Nanobody design against a rhodanese-like protein

The target is a rhodanese-like protein from Desulfurobacteriaceae.

Target sequence: MLKEKIMKMDIEFLASGGHKIGVDKFIELWKSGKAIMLDVRFKEEVNLCSFNFGINIPLDQLPQNLDKIPKDKLVATFCPEKIRATLAYAYLISEGFENVKILATSAADLADKIRPGLIRKLKESDR

Starting nanobody, numbered sequentially: QVQLVESGGGLVQAGGSLRLSCAASGYTSSIFAYGWFRQAPGKEREGVAAMLVFFGKTLYADSVKGRFTISRDKGKNTVYLQMDSLKPEDTATYYCAAATVDEDGGAEAHWGQGTQVTVSS

The two are predicted to dock like this:
Amino acid sequence: MLKEKIMKMDIEFLASGGHKIGVDKFIELWKSGKAIMLDVRFKEEVNLCSFNFGINIPLDQLPQNLDKIPKDKLVATFCPEKIRATLAYAYLISEGFENVKILATSAADLADKIRPGLIRKLKESDR
Amino acid sequence: QVQLVESGGGLVQAGGSLRLSCAASGYTSSIFAYGWFRQAPGKEREGVAAMLVFFGKTLYADSVKGRFTISRDKGKNTVYLQMDSLKPEDTATYYCAAATVDEDGGAEAHWGQGTQVTVSS
Repeated sequence: MLKEKIMKMDIEFLASGGHKIGVDKFIELWKSGKAIMLDVRFKEEVNLCSFNFGINIPLDQLPQNLDKIPKDKLVATFCPEKIRATLAYAYLISEGFENVKILATSAADLADKIRPGLIRKLKESDR
Repeated sequence: QVQLVESGGGLVQAGGSLRLSCAASGYTSSIFAYGWFRQAPGKEREGVAAMLVFFGKTLYADSVKGRFTISRDKGKNTVYLQMDSLKPEDTATYYCAAATVDEDGGAEAHWGQGTQVTVSS
């Protein structure tokens, strides 16, 4: 287990992209209940724009809130610039989380992927 | 760009101590993790210790836990490996490594040249 944690922290592994998940694959898994987003943005950012794919834990509060993160689902770390998501990924791996990936998207790309489907769903449910 | 330079290797008797240093220069604000790795002749390179910069979290291989300590001097951009209770099995070339992340979330690995540690019985 420790060797695998060190290997997952392996600098060459981080550069390979094997730790990332694309937005299309993430949405597929989320719809089936197999994935959640861990949004590590500040609360103020989320209050202005929420994506509602999981939970929000601001990055600096992550060590104190690990009990809120499921271990039986894929946890996709998210922030718009990916830097905070990468730091969260590394921390979760170091704490023994095995099913974690970095959500490789911008906030704009994420919003574009769900816009038509969300609008259709809202119109169908608005009866 | 990040550059890493190791120093502090040498010959030491079993039971002795050494401190390795890794000086980082260049775009060091992009570094989110440091690691120490080692490779003995005929063996695969293995991770020894790691540090997550933002969280201050350290990790160790089981074979060195309790004997080795990774630390960082933030002001000098220098990472250390304090090696105590050295054994002949610790003989290897030791490498410093750093993980960087850019504004687009791209990650890169950077490696030092390595420093030799030889532990005599």

All structures and binding outcomes here come from computed predictions of the interface, not from measurements.

1. Q: What does F to M at position 55, in the binder's CDR2, do to the starting design? A: It is predicted to weaken binding greatly. F55 rests against target L59, P63, L87 and Y91, a hydrophobic helical patch that plausibly suits a broad, rigid ring. With methionine, the complex cannot be modelled reliably, so the new contacts are unknown. The starting design remains the reference.

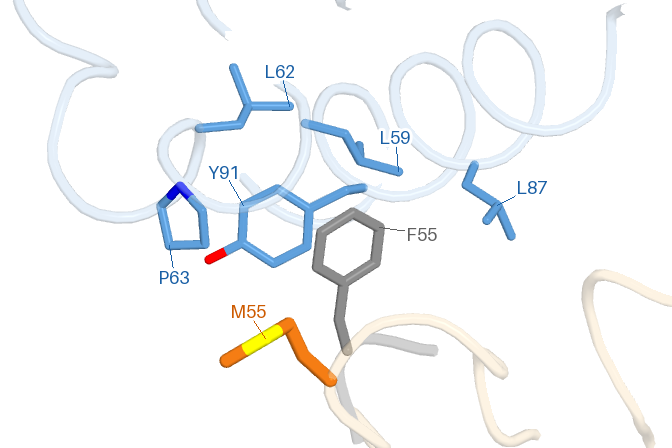
F to M at position 55 near target L59, P63, L87 and Y91, with the old side chain gray, the new one orange and target residues blue. The close-ups each come from a single predicted structure, whose polar contacts are dashed; the discussion ignores those that don't recur across predictions.

2. Q: How does A to V at position 107, in CDR3, fare? A: This candidate scores above the reference and replaces it. Alanine touches target L14, whereas valine meets neighboring A15. The branched side chain may cover this nonpolar helical surface more fully.

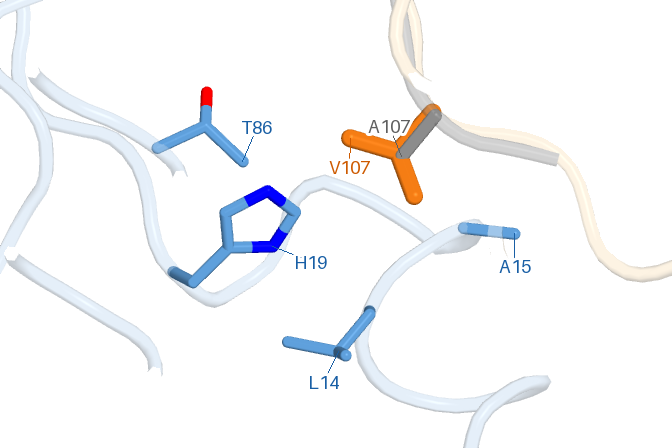
A to V at position 107, with target L14, A15, H19 and T86.

3. Q: What follows from F to M at position 54, in CDR2? A: The substitution is predicted to impair binding and is dropped. F54 lies against target L59, D60 and L87, and methionine gives up D60. Binder F55 also loses target L62 and L87, suggesting that the ring at 54 helps seat its neighbor.

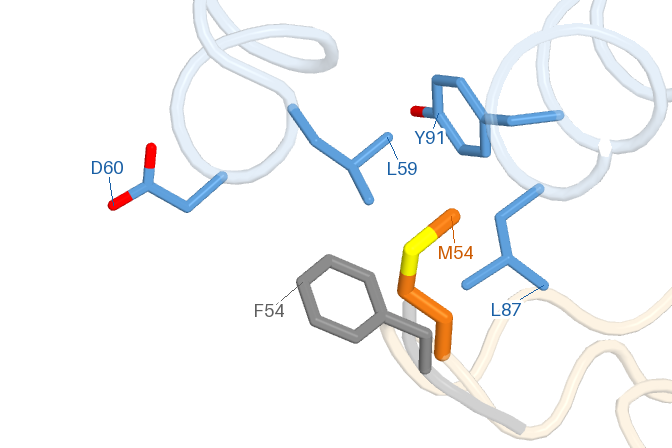
F to M at position 54, with target L59, D60, L87 and Y91.

4. Q: What happens with E to M at position 103 plus A to L at position 109, both in CDR3? A: The pair scores below the reference and is discarded. M103 settles against target E81, which glutamate only grazes. However, A109's contact with target E12 gives way to leucine's faint brush with M9 and L14, and binder G105 loses its backbone hydrogen bond to target K20. Neither substitution can be blamed alone.

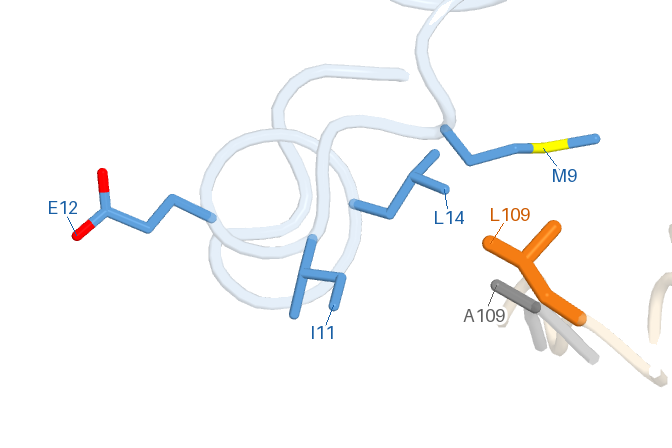
A to L at position 109, with target M9, I11, E12 and L14.

5. Q: How does V to T at position 101, in CDR3, compare? A: It is predicted to weaken binding, so valine stays. V101 contacts target I83 and T86. Threonine, similar in shape but polar, adds a hydrogen bond to T86 and loses I83. Nonpolar contact seems worth more here than that bond, even with new backbone bonds elsewhere in CDR3.

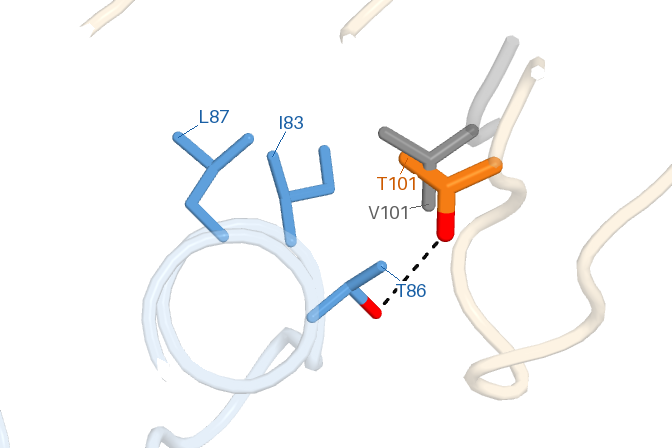
V to T at position 101, with target I83, T86 and L87.

6. Q: What about F to L at position 54? A: The candidate scores far below the reference and is set aside. Leucine keeps target L59 and L87 and trades D60 for Y91, while binder F55 loses target L59 and L62. Both leucine and methionine disturb F55, so this site probably needs the ring's shape as well as its hydrophobicity.

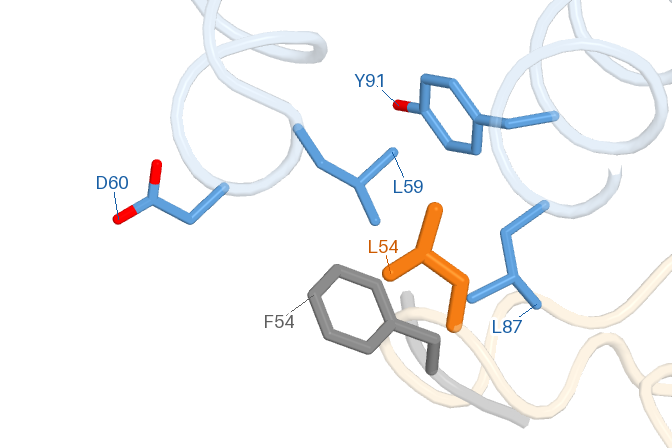
F to L at position 54, with target L59, D60, L87 and Y91.

7. Q: What is the effect of G to D at position 105, in CDR3? A: Predicted binding is about unchanged, and glycine is retained. Its backbone bond to target K20 disappears, and aspartate finds no lasting partner. Binder E103 may compensate by gaining contact with target E81 and a backbone bond to K82.

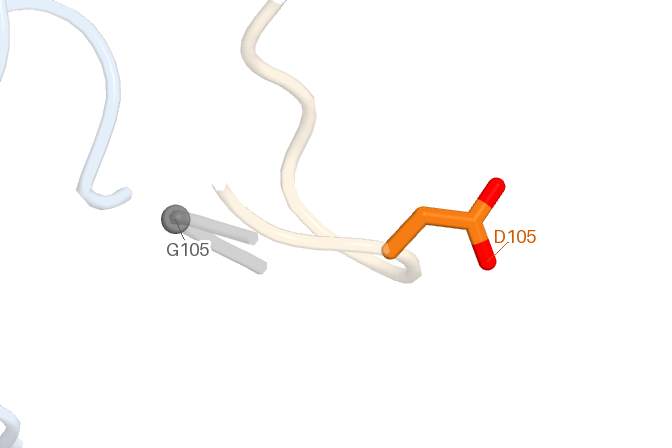
G to D at position 105, with the old binder overlaid on the new pose and no target residue close enough to draw.

8. Q: And D to G at position 104, in CDR3? A: This scores level with the reference, which stands. Aspartate only skims target K82, and glycine skims E81 and K82. The acidic side chain apparently contributes little beside this target loop.

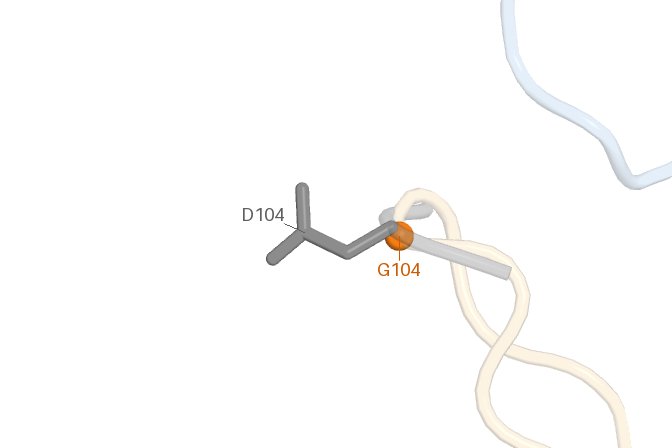
D to G at position 104, with no target residue near enough to show.

9. Q: What does L to Q at position 59, in the binder's CDR2, do? A: It is predicted to improve binding and gives the new reference. Leucine contacts target L2, I6 and S94, while glutamine lies along M7 and K8 in the target's N-terminal loop. The binder repositions, with its F32, F37 and A50 gaining target M9, E4 and M7, respectively. A neutral polar side chain may suit this loop, though the benefit could come from the wider rearrangement.

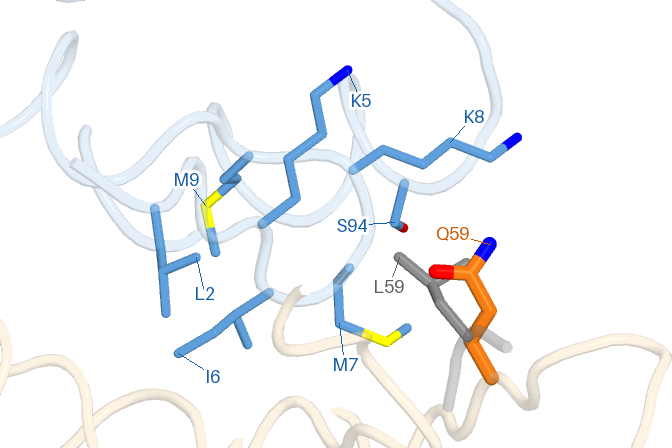
L to Q at position 59, with target L2, I6, M7, K8 and S94.

10. Q: How do Q to E at position 59 and G to Q at position 105 fare together? A: They are predicted to impair binding and are not kept. E59 retains target M7 and K8, adds M9, and hydrogen-bonds to the backbone of K8 and M9. Q105 forfeits glycine's backbone bond, now to target H19. As the binder moves, its F32 loses target M9 and its F37 loses E4 and I6, which may outweigh the new bonds.

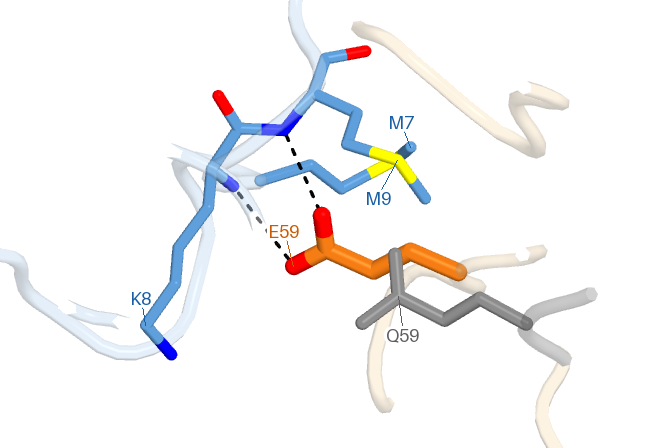
Q to E at position 59, with target M7, K8 and M9.

11. Q: What comes of G to Y at position 35, in CDR1? A: Predicted binding weakens sharply, and the reference holds. Glycine hardly reaches target I6, whereas tyrosine contacts I6, M9 and I11 and bonds to M9's backbone. Its bulk probably displaces the N-terminal loop, since binder F32, F37 and A50 lose target M9, E4 and M7 in the altered arrangement.

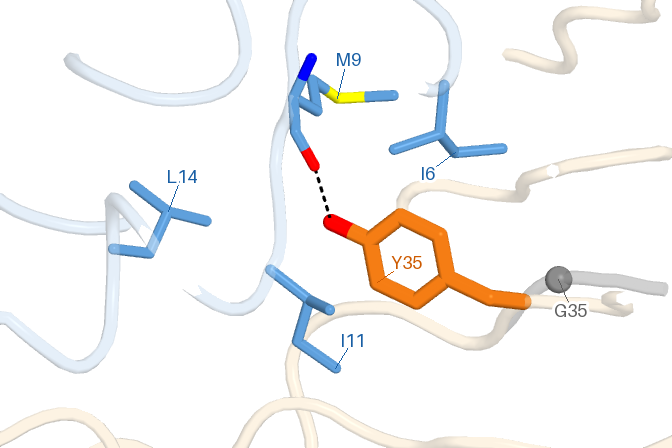
G to Y at position 35, with target I6, M9, I11 and L14.

12. Q: What about A to M at position 50, in CDR2, with V to Y at position 107? A: The combination scores below the reference and is left behind. Position 50 exchanges target M7 for M9 and L14. Position 107 leaves target L14 for A15, G17, K20, T86 and I102, hydrogen-bonding to T86. The docking changes, and binder F32 loses target M9 and A90. Either larger side chain could be responsible.

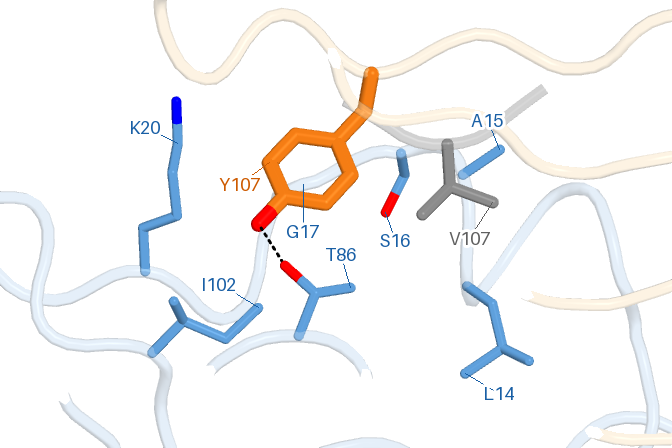
V to Y at position 107, with target L14, A15, G17, K20, T86 and I102.

13. Q: What does Q to E at position 59 do alone? A: It is predicted to weaken binding substantially, so glutamine stays. Glutamate abandons target M7 and K8 for L2, bonding to its backbone, and binder L52 and K57 also lose M7 as the complex rearranges. Both candidates with E59 lose ground, suggesting a preference for the neutral amide, although the contacts do not explain why this one falls further.

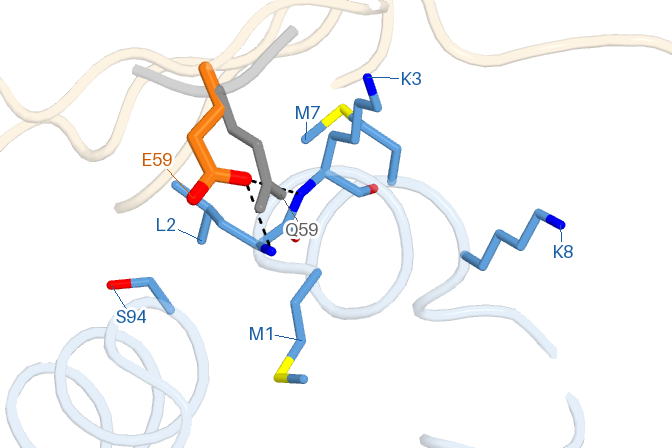
Q to E at position 59, with target L2, M7 and K8.

14. Q: How does S to D at position 29, in CDR1, fare with G to N at position 106, in CDR3? A: Together they are predicted to strengthen binding, and both enter the reference. S29 has no stable target partner, and D29 just grazes target I83. N106 hydrogen-bonds to target K20, which glycine only brushes. Binder V101 also regains target I83, and binder E44 bonds to target L2's backbone. An amide suits a lysine partner, but neither substitution is tested separately.

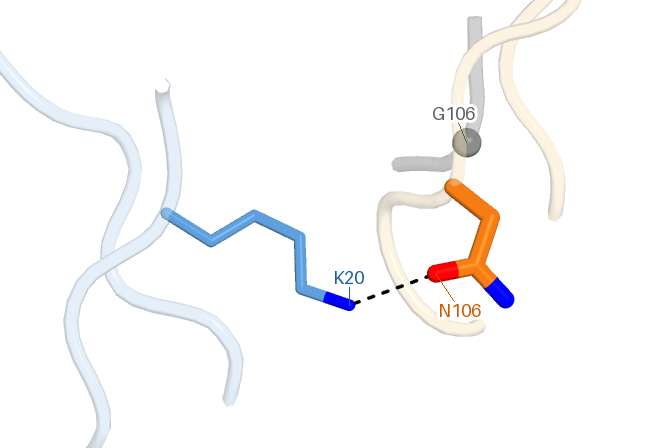
G to N at position 106, with target K20.

15. Q: What results from Y to F at position 34, in CDR1, plus V to R at position 107? A: The candidate scores far below the reference and is not adopted. Position 34 stays peripheral, its light contact moving from target I6 to I11. V107 sits against target L14 and H19, while arginine reaches A15, H19, T86 and I102 and bonds to the backbone of L14 and S16. The binder is displaced, its F32 and F37 losing target M9 and E4. Bulk at 107 may be the cause, but the paired substitution leaves that uncertain.

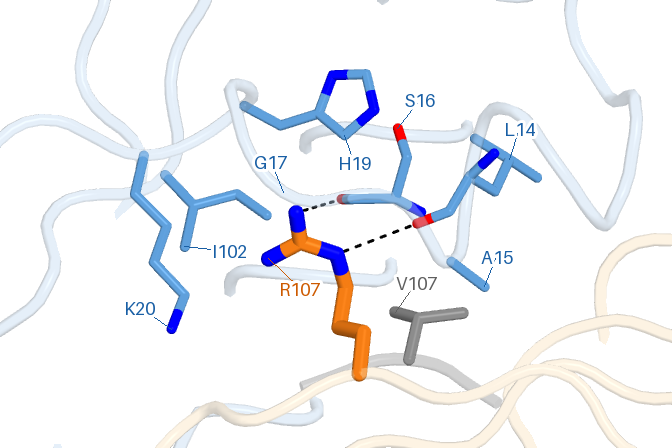
V to R at position 107, with target L14, A15, S16, H19 and I102.

The best design comes from candidate 14 and scores far above the start, with a confidently modelled interface. It carries S to D at position 29, L to Q at position 59, G to N at position 106 and A to V at position 107.

Final sequence: QVQLVESGGGLVQAGGSLRLSCAASGYTDSIFAYGWFRQAPGKEREGVAAMLVFFGKTQYADSVKGRFTISRDKGKNTVYLQMDSLKPEDTATYYCAAATVDEDGNVEAHWGQGTQVTVSS

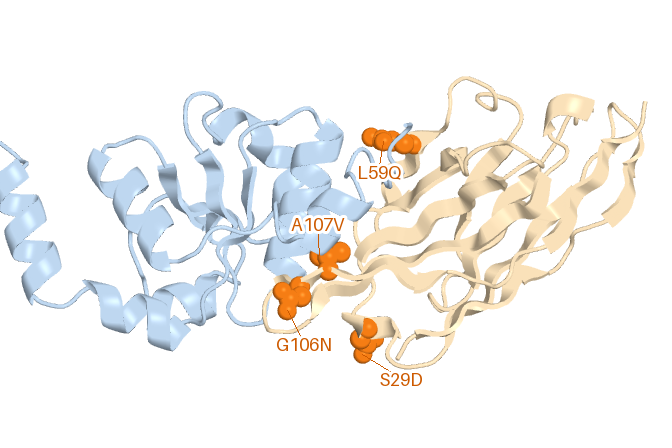
The final complex, with the target pale blue, the binder pale orange and side chains that differ from the start as orange spheres.

The predictions favor aromatic rings at binder positions 54 and 55, covering the target's helical patch around L59, P63, L87 and Y91. They favor compact nonpolar valines at 101, against target I83 and T86, and at 107, against L14 and H19. Neutral amides fit the target's loops: binder Q59 beside M7 and K8, and N106, carried with D29, at K20. Binder F32 and L52 add hydrophobic contact around target A90, and binder K57 forms a salt bridge with target E95, though none of these is varied. Positions 104 and 105 each tolerate a swap between glycine and aspartate.

The predictions argue against aliphatic replacements for the rings, threonine at 101, glutamate at 59 and bulk at 35. Large side chains at 50 and 107 are suspect on weaker evidence. Above all, they discourage adding local contacts at the cost of the modelled hold on the target's N-terminal loop.